The target was a helix-turn-helix domain-containing protein from Pseudomonadota.

Target sequence: MDHVEISYRLRRIGKTQADIARNLGVSPGVVSNVIHGRITSFTVASHIAALIGHEVSELWPSIYVFRPRKIRGGER

Starting antibody Fv (heavy chain H:, light chain L:, each numbered sequentially): VH: EVQLVESGGGLVKPGGSLKLSCAASGFTIEDYPMSWVRQSPEKRLEWVATIDPEDGTTYYPDSVKGRFTISRDNAKNTLYLQMSSLRSDDTAIYYCTRTYPQAWRFEYWGQGTILTVSS VL: DIVVTQSPKFMSTSAGDRVSITCKARQDVSRLFNWYQQKPGQSPKLLIYRATKRFTGVPDRFTGSGSGTDFTLTISSVQSEDVADYFCQQGLSLPLTFGAGTKLELK

Modelled complex:
């Protein structure tokens, strides 16, 4: 789902990016960058997904495929 | 399957420090948001700390911010809570949880470890 | 902080009864609301998440409802194993906050 559709769905439920930033104690820039996929934050992204009734992988399918990080991180 | 075992609780004087541990099994802690939640002697539940699996960002309420530090050792599959400047109102059972950030739900809980702060 | 007020504080009921526990958030929290059960001598367990969804292994007699500020946990036919403390929690805004709890007992 692109950032325009995400922003539209947030607007439909009366939520602004500034509201989300206040709720989570992060800057509005962080919220904007997560919505646009410019940075990753599983906590912020999942919060947004929950607000609009979706899974994080539905909103950002190439970024947040919820799965164990042990393969991606490569560490023991 | 999913197991969380807290340890390190005890009796500490006000102003003291203590580090709690939570050994996780059945999953890899670096893949999930992890939290600490405490329960007072009056049975009130209070969220204490969360660590994000992706960027390691930590979140705290004002009641513990600056005094408590959540951290993890991925090689040991262990979550920590470093506590300092302890007060009597920090007396509680401390639970380790595997958290899911949709609605910030606490899905799996350990058995808890008891911290008592008393002169 | 979003204060969550839980009522009743205590509830004494008979097996087979229908009971309801209510939580009110001071601000609109959408459906970002969870319920926990803590049986005597045990840790809390997640019952209901996102206001209405049962977590894995939770019996059908537990139903969550509500959105916005008013939330209800209903037990349609109380069983002896349901003797516990019940807590609600809002998940919209940090700090995350819990209701004070409801102790459910059987007569």
């Amino acid at each position: 789902m692109d950032h325009v559709e995400i922003s539209y769905r947030l607007r439909r439920i009366g939520k602004t990016q500034a509201d989300i930033a206040r709720n989570l104690g992060v800057s509005p820039g962080v919220v904007s960058n997560v919505i646009h996929g410019r940075i990753t934050s599983f906590t912020v992204a999942s919060h947004i997904a929950a607000l609009i009734g979706h899974e994080v992988s539905e909103l950002w399918p190439s970024i947040y495929v919820f799965r164990p990080r042990k393969i991606r991180g490569g560490e023991r | 399957e999913v197991q969380l075992v807290e340890s390190g609780g005890g009796l500490v004087k006000p102003g003291g420090s203590l580090k709690l541990s939570c050994a996780a099994s059945g999953f890899t802690i670096e893949d999930y948001p992890m939290s600490w939640v405490r329960q007072s002697p009056e049975k009130r539940l209070e969220w204490v700390a969360t660590i994000d699996p992706e960027d390691g960002t930590t979140y705290y309420p004002d009641s513990v911010k600056g005094r408590f530090t959540i951290s993890r050792d991925n090689a040991k599959n262990t979550l920590y809570l470093q506590m300092s400047s302890l007060r009597s109102d920090d007396t509680a059972i401390y639970y380790c949880t595997r958290t899911y950030p949709q609605a910030w739900r606490f899905e799996y809980w350990g058995q808890g470890t008891i911290l008592t702060v008393s002169s | 902080d979003i204060v969550v007020t839980q009522s009743p504080k205590f509830m004494s009921t008979s097996a087979g009864d229908r009971v309801s526990i209510t939580c009110k958030a001071r601000q609109d929290v959408s459906r970002l609301f969870n319920w926990y059960q803590q049986k005597p001598g045990q840790s809390p367990k997640l019952l209901i998440y996102r206001a209405t969804k049962r977590f894995t292994g939770v019996p059908d007699r537990f139903t969550g409802s509500g959105s916005g500020t008013d939330f209800t946990l209903t037990i349609s036919s109380v069983q002896s194993e349901d003797v516990a403390d019940y807590f609600c929690q809002q998940g919209l805004s940090l700090p995350l906050t819990f209701g004070a709890g409801t102790k459910l007992e059987l007569k």

Every verdict on binding here came from a predicted interface score, and the structures too were computed rather than measured.

The first design, H:E54D in CDR-H2, was predicted to strengthen binding and became the baseline. The glutamate had only rested against target F42 (target residues carry no prefix). Aspartate lay against T40 and S41, hydrogen-bonded to the F42 backbone and formed a salt bridge with R67, although H:Q102 lost its contact with S46. Since the charge was unchanged, the shorter side chain probably placed the carboxylate better among these polar partners.

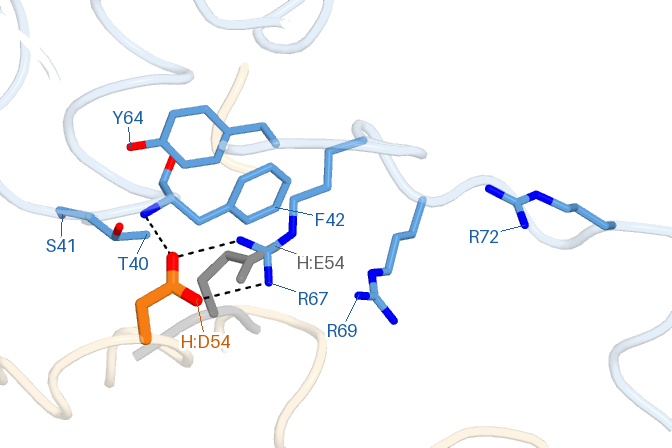
H:E54D is shown near target T40, S41, F42 and R67, with the old side chain gray, the new one orange and target residues blue. In every panel, a dashed line is a polar contact in that particular model; a bond that most other predictions lack is treated as absent in the text.

H:Y59N, also in CDR-H2, was inferior by the score and was dropped. Tyrosine had leaned on T43, whereas asparagine found no lasting partner. The binder shifted, and although the H:D31 backbone gained a hydrogen bond to R67, those from H:D52 to S41 and from H:W104 to target H47 disappeared. A small amide apparently could not supply the support that the ring had given.

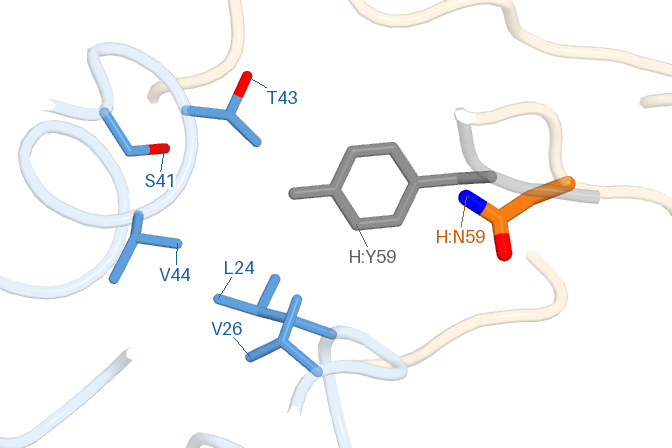
H:Y59N is shown with target S41, T43 and V44.

H:Y32Q in CDR-H1 was predicted to be harmless but no improvement, so the baseline stood. The tyrosine's hydrogen bond to E75 gave way to a glancing contact between glutamine and P68, suggesting that this bond had contributed little.

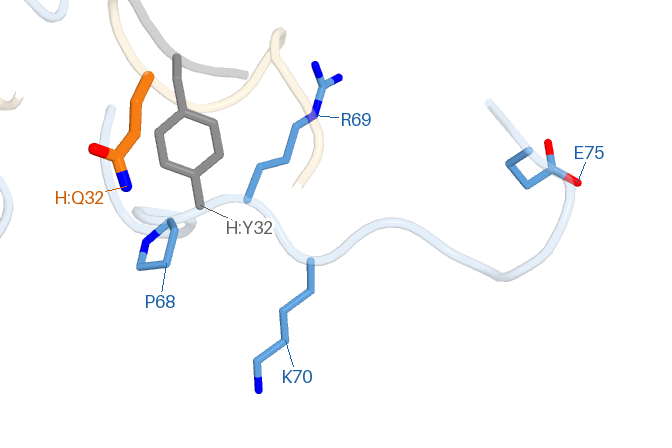
H:Y32Q appears beside target P68, R69, K70 and E75.

The H:Y59F design scored about level with the baseline and was not kept. Phenylalanine sat against T43 just as tyrosine had. Read alongside the asparagine result, this pointed to the ring as the useful part of the residue and the hydroxyl as dispensable.

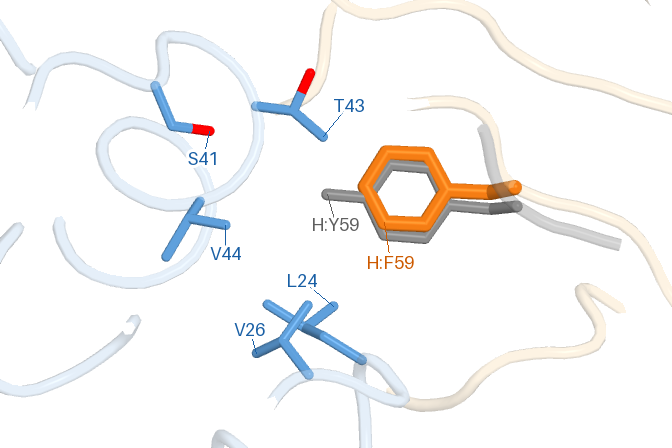
Target S41, T43 and V44 are drawn around H:Y59F.

H:P33R + H:R98K was predicted to be very harmful and was discarded. In the baseline, the CDR-H1 proline had contacted F42, and the arginine at the base of CDR-H3 had paired with E75. The new complex could not be modelled reliably, so there were no new contacts to interpret. A long, charged arginine may have fitted poorly beside F42, but neither replacement was tested alone.

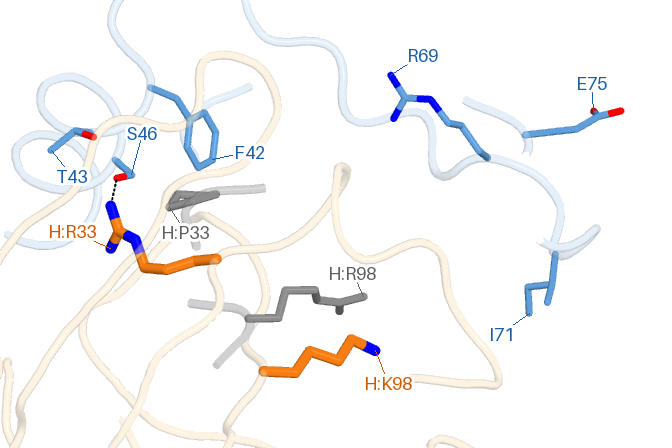
H:P33R + H:R98K is shown with target F42, T43, R69 and E75.

H:P101I in CDR-H3 made no real difference to predicted binding, and proline stayed. Isoleucine covered the same patch of F42, T43 and S46. Elsewhere, L:L92 gained contact with N23 while H:Y100 lost contact with F42. The position seemed to be served by nonpolar surface, with no special need for proline's rigid ring.

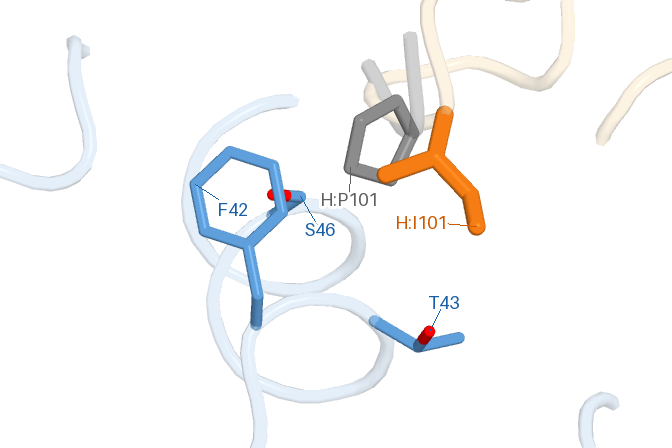
H:P101I appears with target F42, T43 and S46.

H:Q102N, the next position along CDR-H3, was superior by the score and joined H:E54D in the baseline. Glutamine had touched A50 and hydrogen-bonded to both E55 and the backbone of target H54. Asparagine kept the A50 contact and the backbone bond but released E55, which bonded to H:Y100 instead. H:D52 also gained a bond to the F42 backbone. Shortening the amide side chain by one carbon plausibly let the surrounding residues settle better.

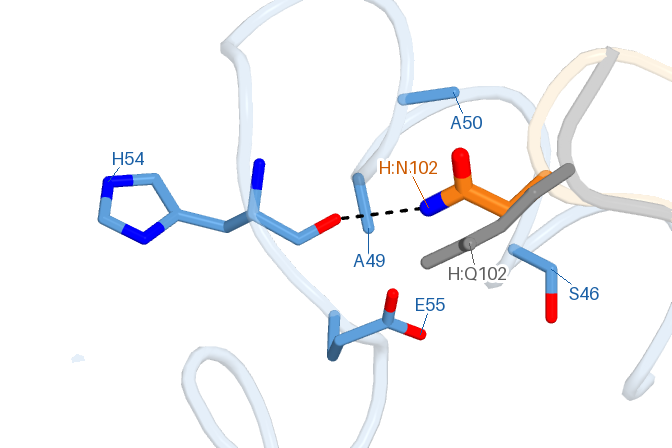
H:Q102N is shown among target S46, A50, H54 and E55.

H:Y100L + L:L32P was predicted to weaken binding greatly and was rejected. The CDR-H3 tyrosine had spanned F42, E55 and P68 and hydrogen-bonded to E55, while leucine reached only F42. In CDR-L1, L:L32 had covered target A50 and L51, while proline merely grazed L51. The binder moved, and H:D31 lost its salt bridge with R69. Both replacements gave up packing, so either or both could have caused the loss.

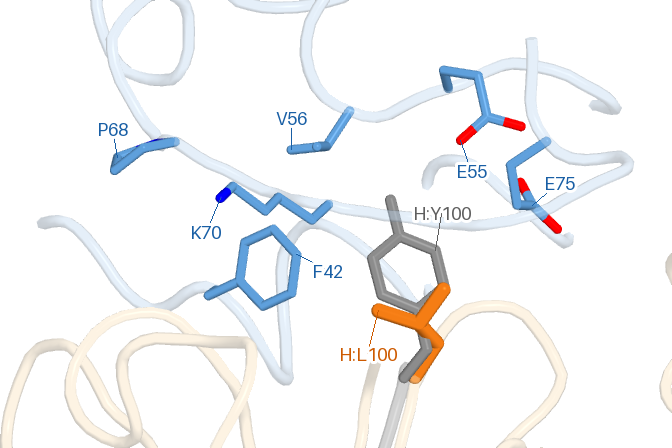
The H:Y100L replacement is shown with target F42, E55 and P68.

H:P53M in CDR-H2 was neutral by the score and was left out. Methionine lay against F42, as proline had. The binder shifted, costing H:D52 its hydrogen bonds to the F42 and T43 backbone while bringing L:R50 against A50 and L:L92 against N23. These gains and losses may have roughly cancelled.

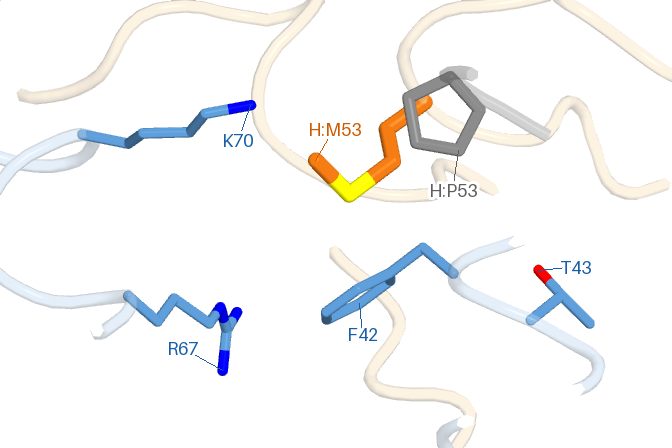
H:P53M appears near target F42, T43 and R67.

With H:R105Y in CDR-H3, predicted binding was about the same, and the baseline held. Arginine had made no consistent contact, and tyrosine only brushed R72. Despite some movement of the binder, this side chain appeared peripheral to the interface.

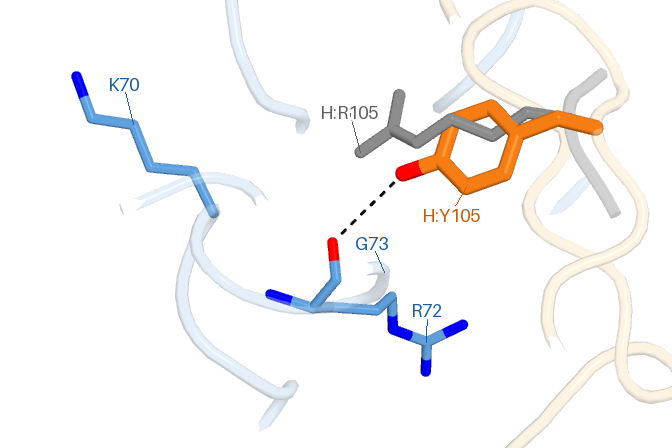
Target K70, R72 and G73 are drawn beside H:R105Y.

H:P33H + L:S30V was predicted to strengthen binding greatly, and both replacements entered the baseline. Where proline had contacted F42, histidine rested on T43 and hydrogen-bonded to it. In CDR-L1, a serine with no regular partner became a valine nestled against target I13, K15 and L51, whose hydrocarbon portions suit a small, branched nonpolar residue.

The binder also repositioned. H:N102 gained packing and a backbone hydrogen bond at S46, and the L:D28 backbone bonded to K15, while H:D31 lost its salt bridge with R69 and H:D52 its bond to the F42 backbone. The new hydrophobic patch was an attractive explanation, but this design could not divide the credit between the two replacements.

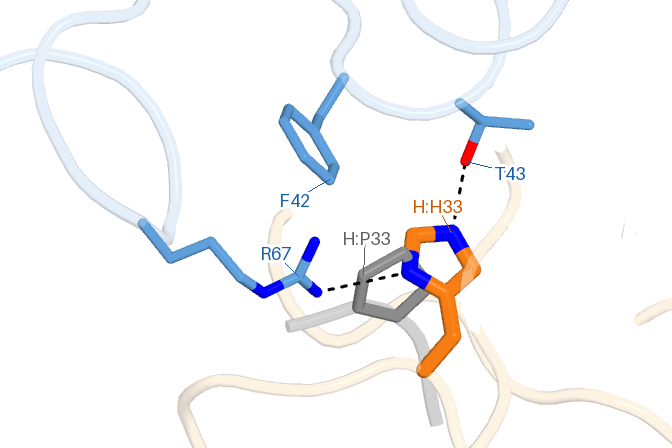
The H:P33H replacement is shown with target F42, T43 and R67.

H:P53M, tried on this new baseline, was again predicted to be harmless and again not adopted. Proline now only skimmed R67, whereas methionine reached F42. H:D54 gained contacts with S41 and F42, but H:D52 lost its hydrogen bond to T43 and H:N102 its packing on S46. Once more, the result looked like an even trade.

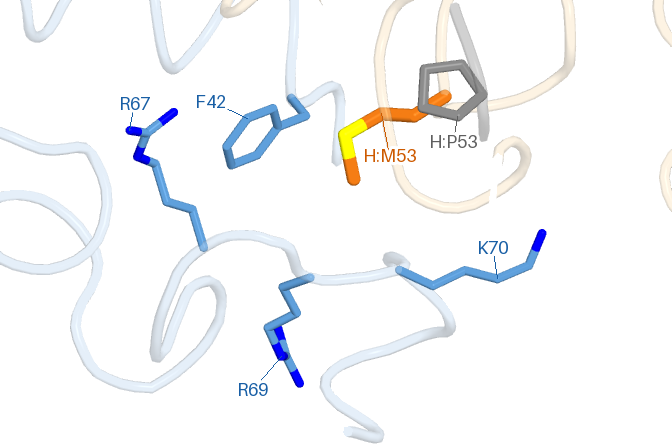
H:P53M is drawn with target F42, R67, R69 and K70.

H:W104Q in CDR-H3 was far inferior by the score, so tryptophan remained. Its indole had pressed against target L24 and T43 and hydrogen-bonded to target H47. With glutamine, no trustworthy placement of the binder emerged. Glutamine can also donate a hydrogen bond, so the likelier deficit was the broad, rigid ring that packed against two helices while holding its donor in place.

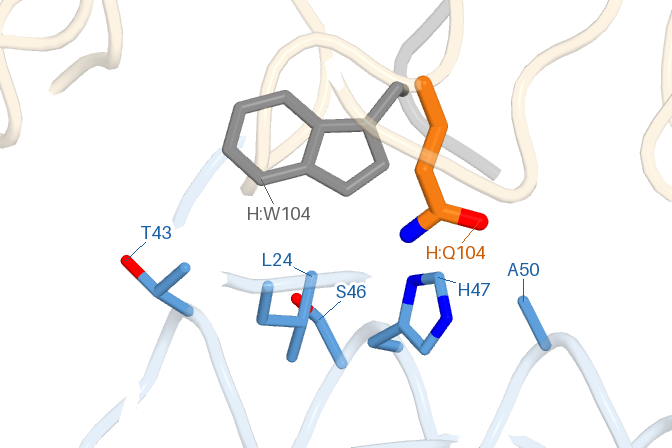
H:W104Q is shown among target L24, T43 and H47.

L:L92R in CDR-L3 was predicted to be harmful and was set aside. Leucine had rested on N23, while arginine formed a salt bridge with D19 and lay against the like-charged K15. The backbone hydrogen bond to target H47 survived. L:D28 exchanged its backbone bond to K15 for a salt bridge, and L:V30 lost contact with that lysine. Repulsion and disturbed packing around K15 may have outweighed the new ion pairs.

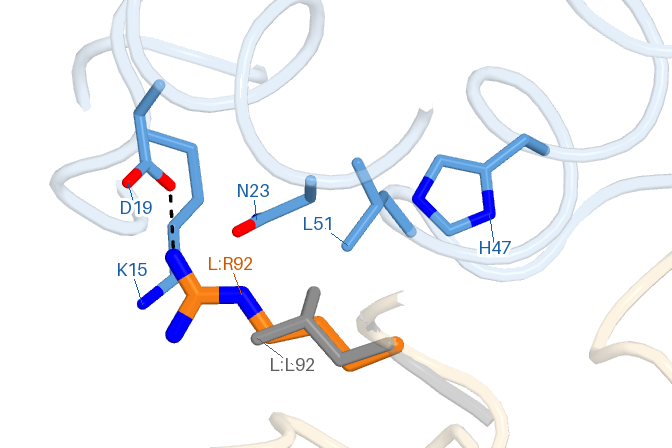
L:L92R appears with target K15, D19, N23 and H47.

H:Y32R left the score essentially unchanged and was not carried forward. Tyrosine had only grazed R67 in this baseline, and arginine put a positive charge near both R67 and R72. The contacts did not explain why that went unpenalized.

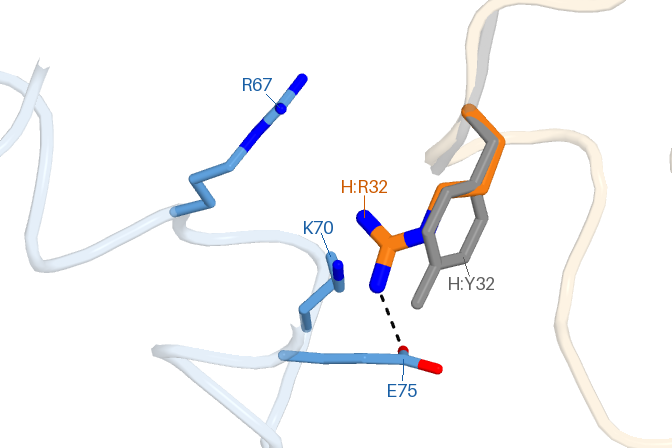
H:Y32R is shown near target R67, K70 and E75.

H:T58P in CDR-H2 was predicted to be neither helpful nor harmful, and threonine was retained. Neither residue engaged the target consistently, and the loop apparently tolerated proline's restricted backbone.

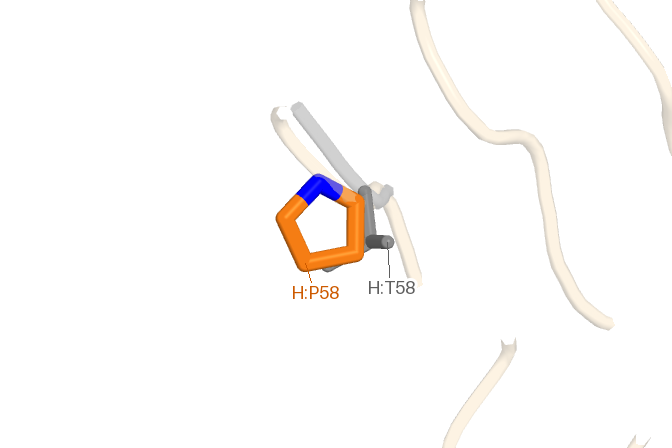
H:T58P is shown with no target residue close enough to be drawn.

The L:L92N design roughly tied with the baseline, which stayed in place. Asparagine traded leucine's contact with N23 for a hydrogen bond to K15 and kept the backbone bond to target H47. Since a neutral polar residue was acceptable here, arginine's penalty probably came from its charge or length more than from removing leucine.

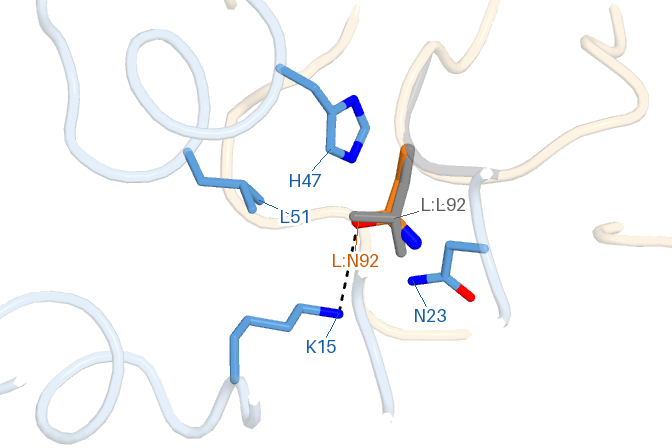
Target K15, N23, H47 and L51 are drawn around L:L92N.

H:H33L was predicted to be harmless, without a gain, so histidine stayed. Leucine could not make the hydrogen bond to T43 and scarcely reached that residue. H:D54 gained a bond to the F42 backbone, while H:Y100 lost its bond to E55 and H:N102 its packing on S46. Histidine's hydrogen bond therefore seemed unnecessary. That hinted at a large role for L:S30V in the earlier paired gain, although it was never tested alone.

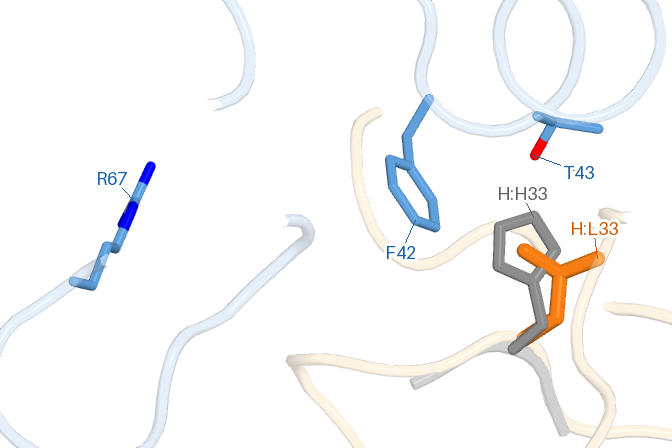
H:H33L appears beside target F42, T43 and R67.

The best design overall was H:P33H + H:E54D + H:Q102N + L:S30V. It was far superior to the starting antibody by the score, and its interface was predicted with confidence.

Final sequence: VH: EVQLVESGGGLVKPGGSLKLSCAASGFTIEDYHMSWVRQSPEKRLEWVATIDPDDGTTYYPDSVKGRFTISRDNAKNTLYLQMSSLRSDDTAIYYCTRTYPNAWRFEYWGQGTILTVSS VL: DIVVTQSPKFMSTSAGDRVSITCKARQDVVRLFNWYQQKPGQSPKLLIYRATKRFTGVPDRFTGSGSGTDFTLTISSVQSEDVADYFCQQGLSLPLTFGAGTKLELK

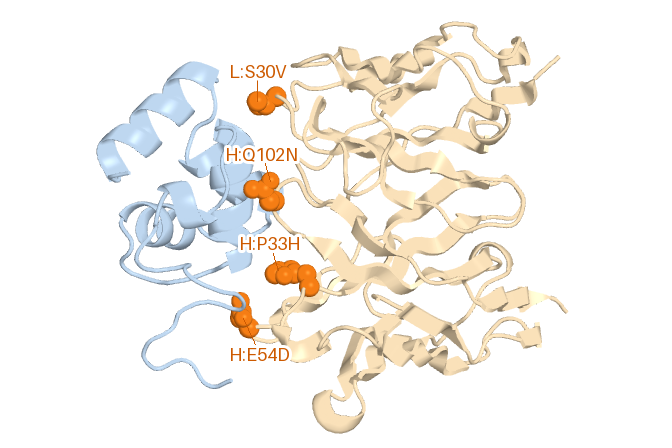
The whole final complex is shown with the target pale blue, the binder pale orange and the side chains that differ from the start as orange spheres.

For this target, the predictions favored a binder centered on the helical surface from F42 to L51, along with nearby N23 and L24. The clearest requirement was the large aromatic H:W104, against target L24, T43 and H47. Beside it, they favored a nonpolar residue at H:101, either proline or isoleucine, and the short amide of H:N102 reaching the target backbone. In CDR-H2, aspartate was preferred to glutamate at H:54, and an aromatic ring to asparagine at H:59. Histidine and leucine served about equally at H:33.

On the light chain, the favored design placed the hydrophobic L:V30 and L:L32 over target I13, A50 and L51. It also had a salt bridge from L:R50 to E55, and hydrogen bonds from L:S93 and the L:L94 backbone to N23, though those three positions were never varied. L:92 bonded to target H47 through its backbone and did best with an uncharged side chain, leucine or asparagine.

The predictions argued against swapping the rings at H:104 or H:59 for amides, and against arginine at L:92 beside K15. They also strongly disfavored H:P33R + H:R98K and H:Y100L + L:L32P, each judged only as a pair. Overall, they favored keeping the aromatic and nonpolar packing intact and fitting short polar side chains to the target's exposed backbone.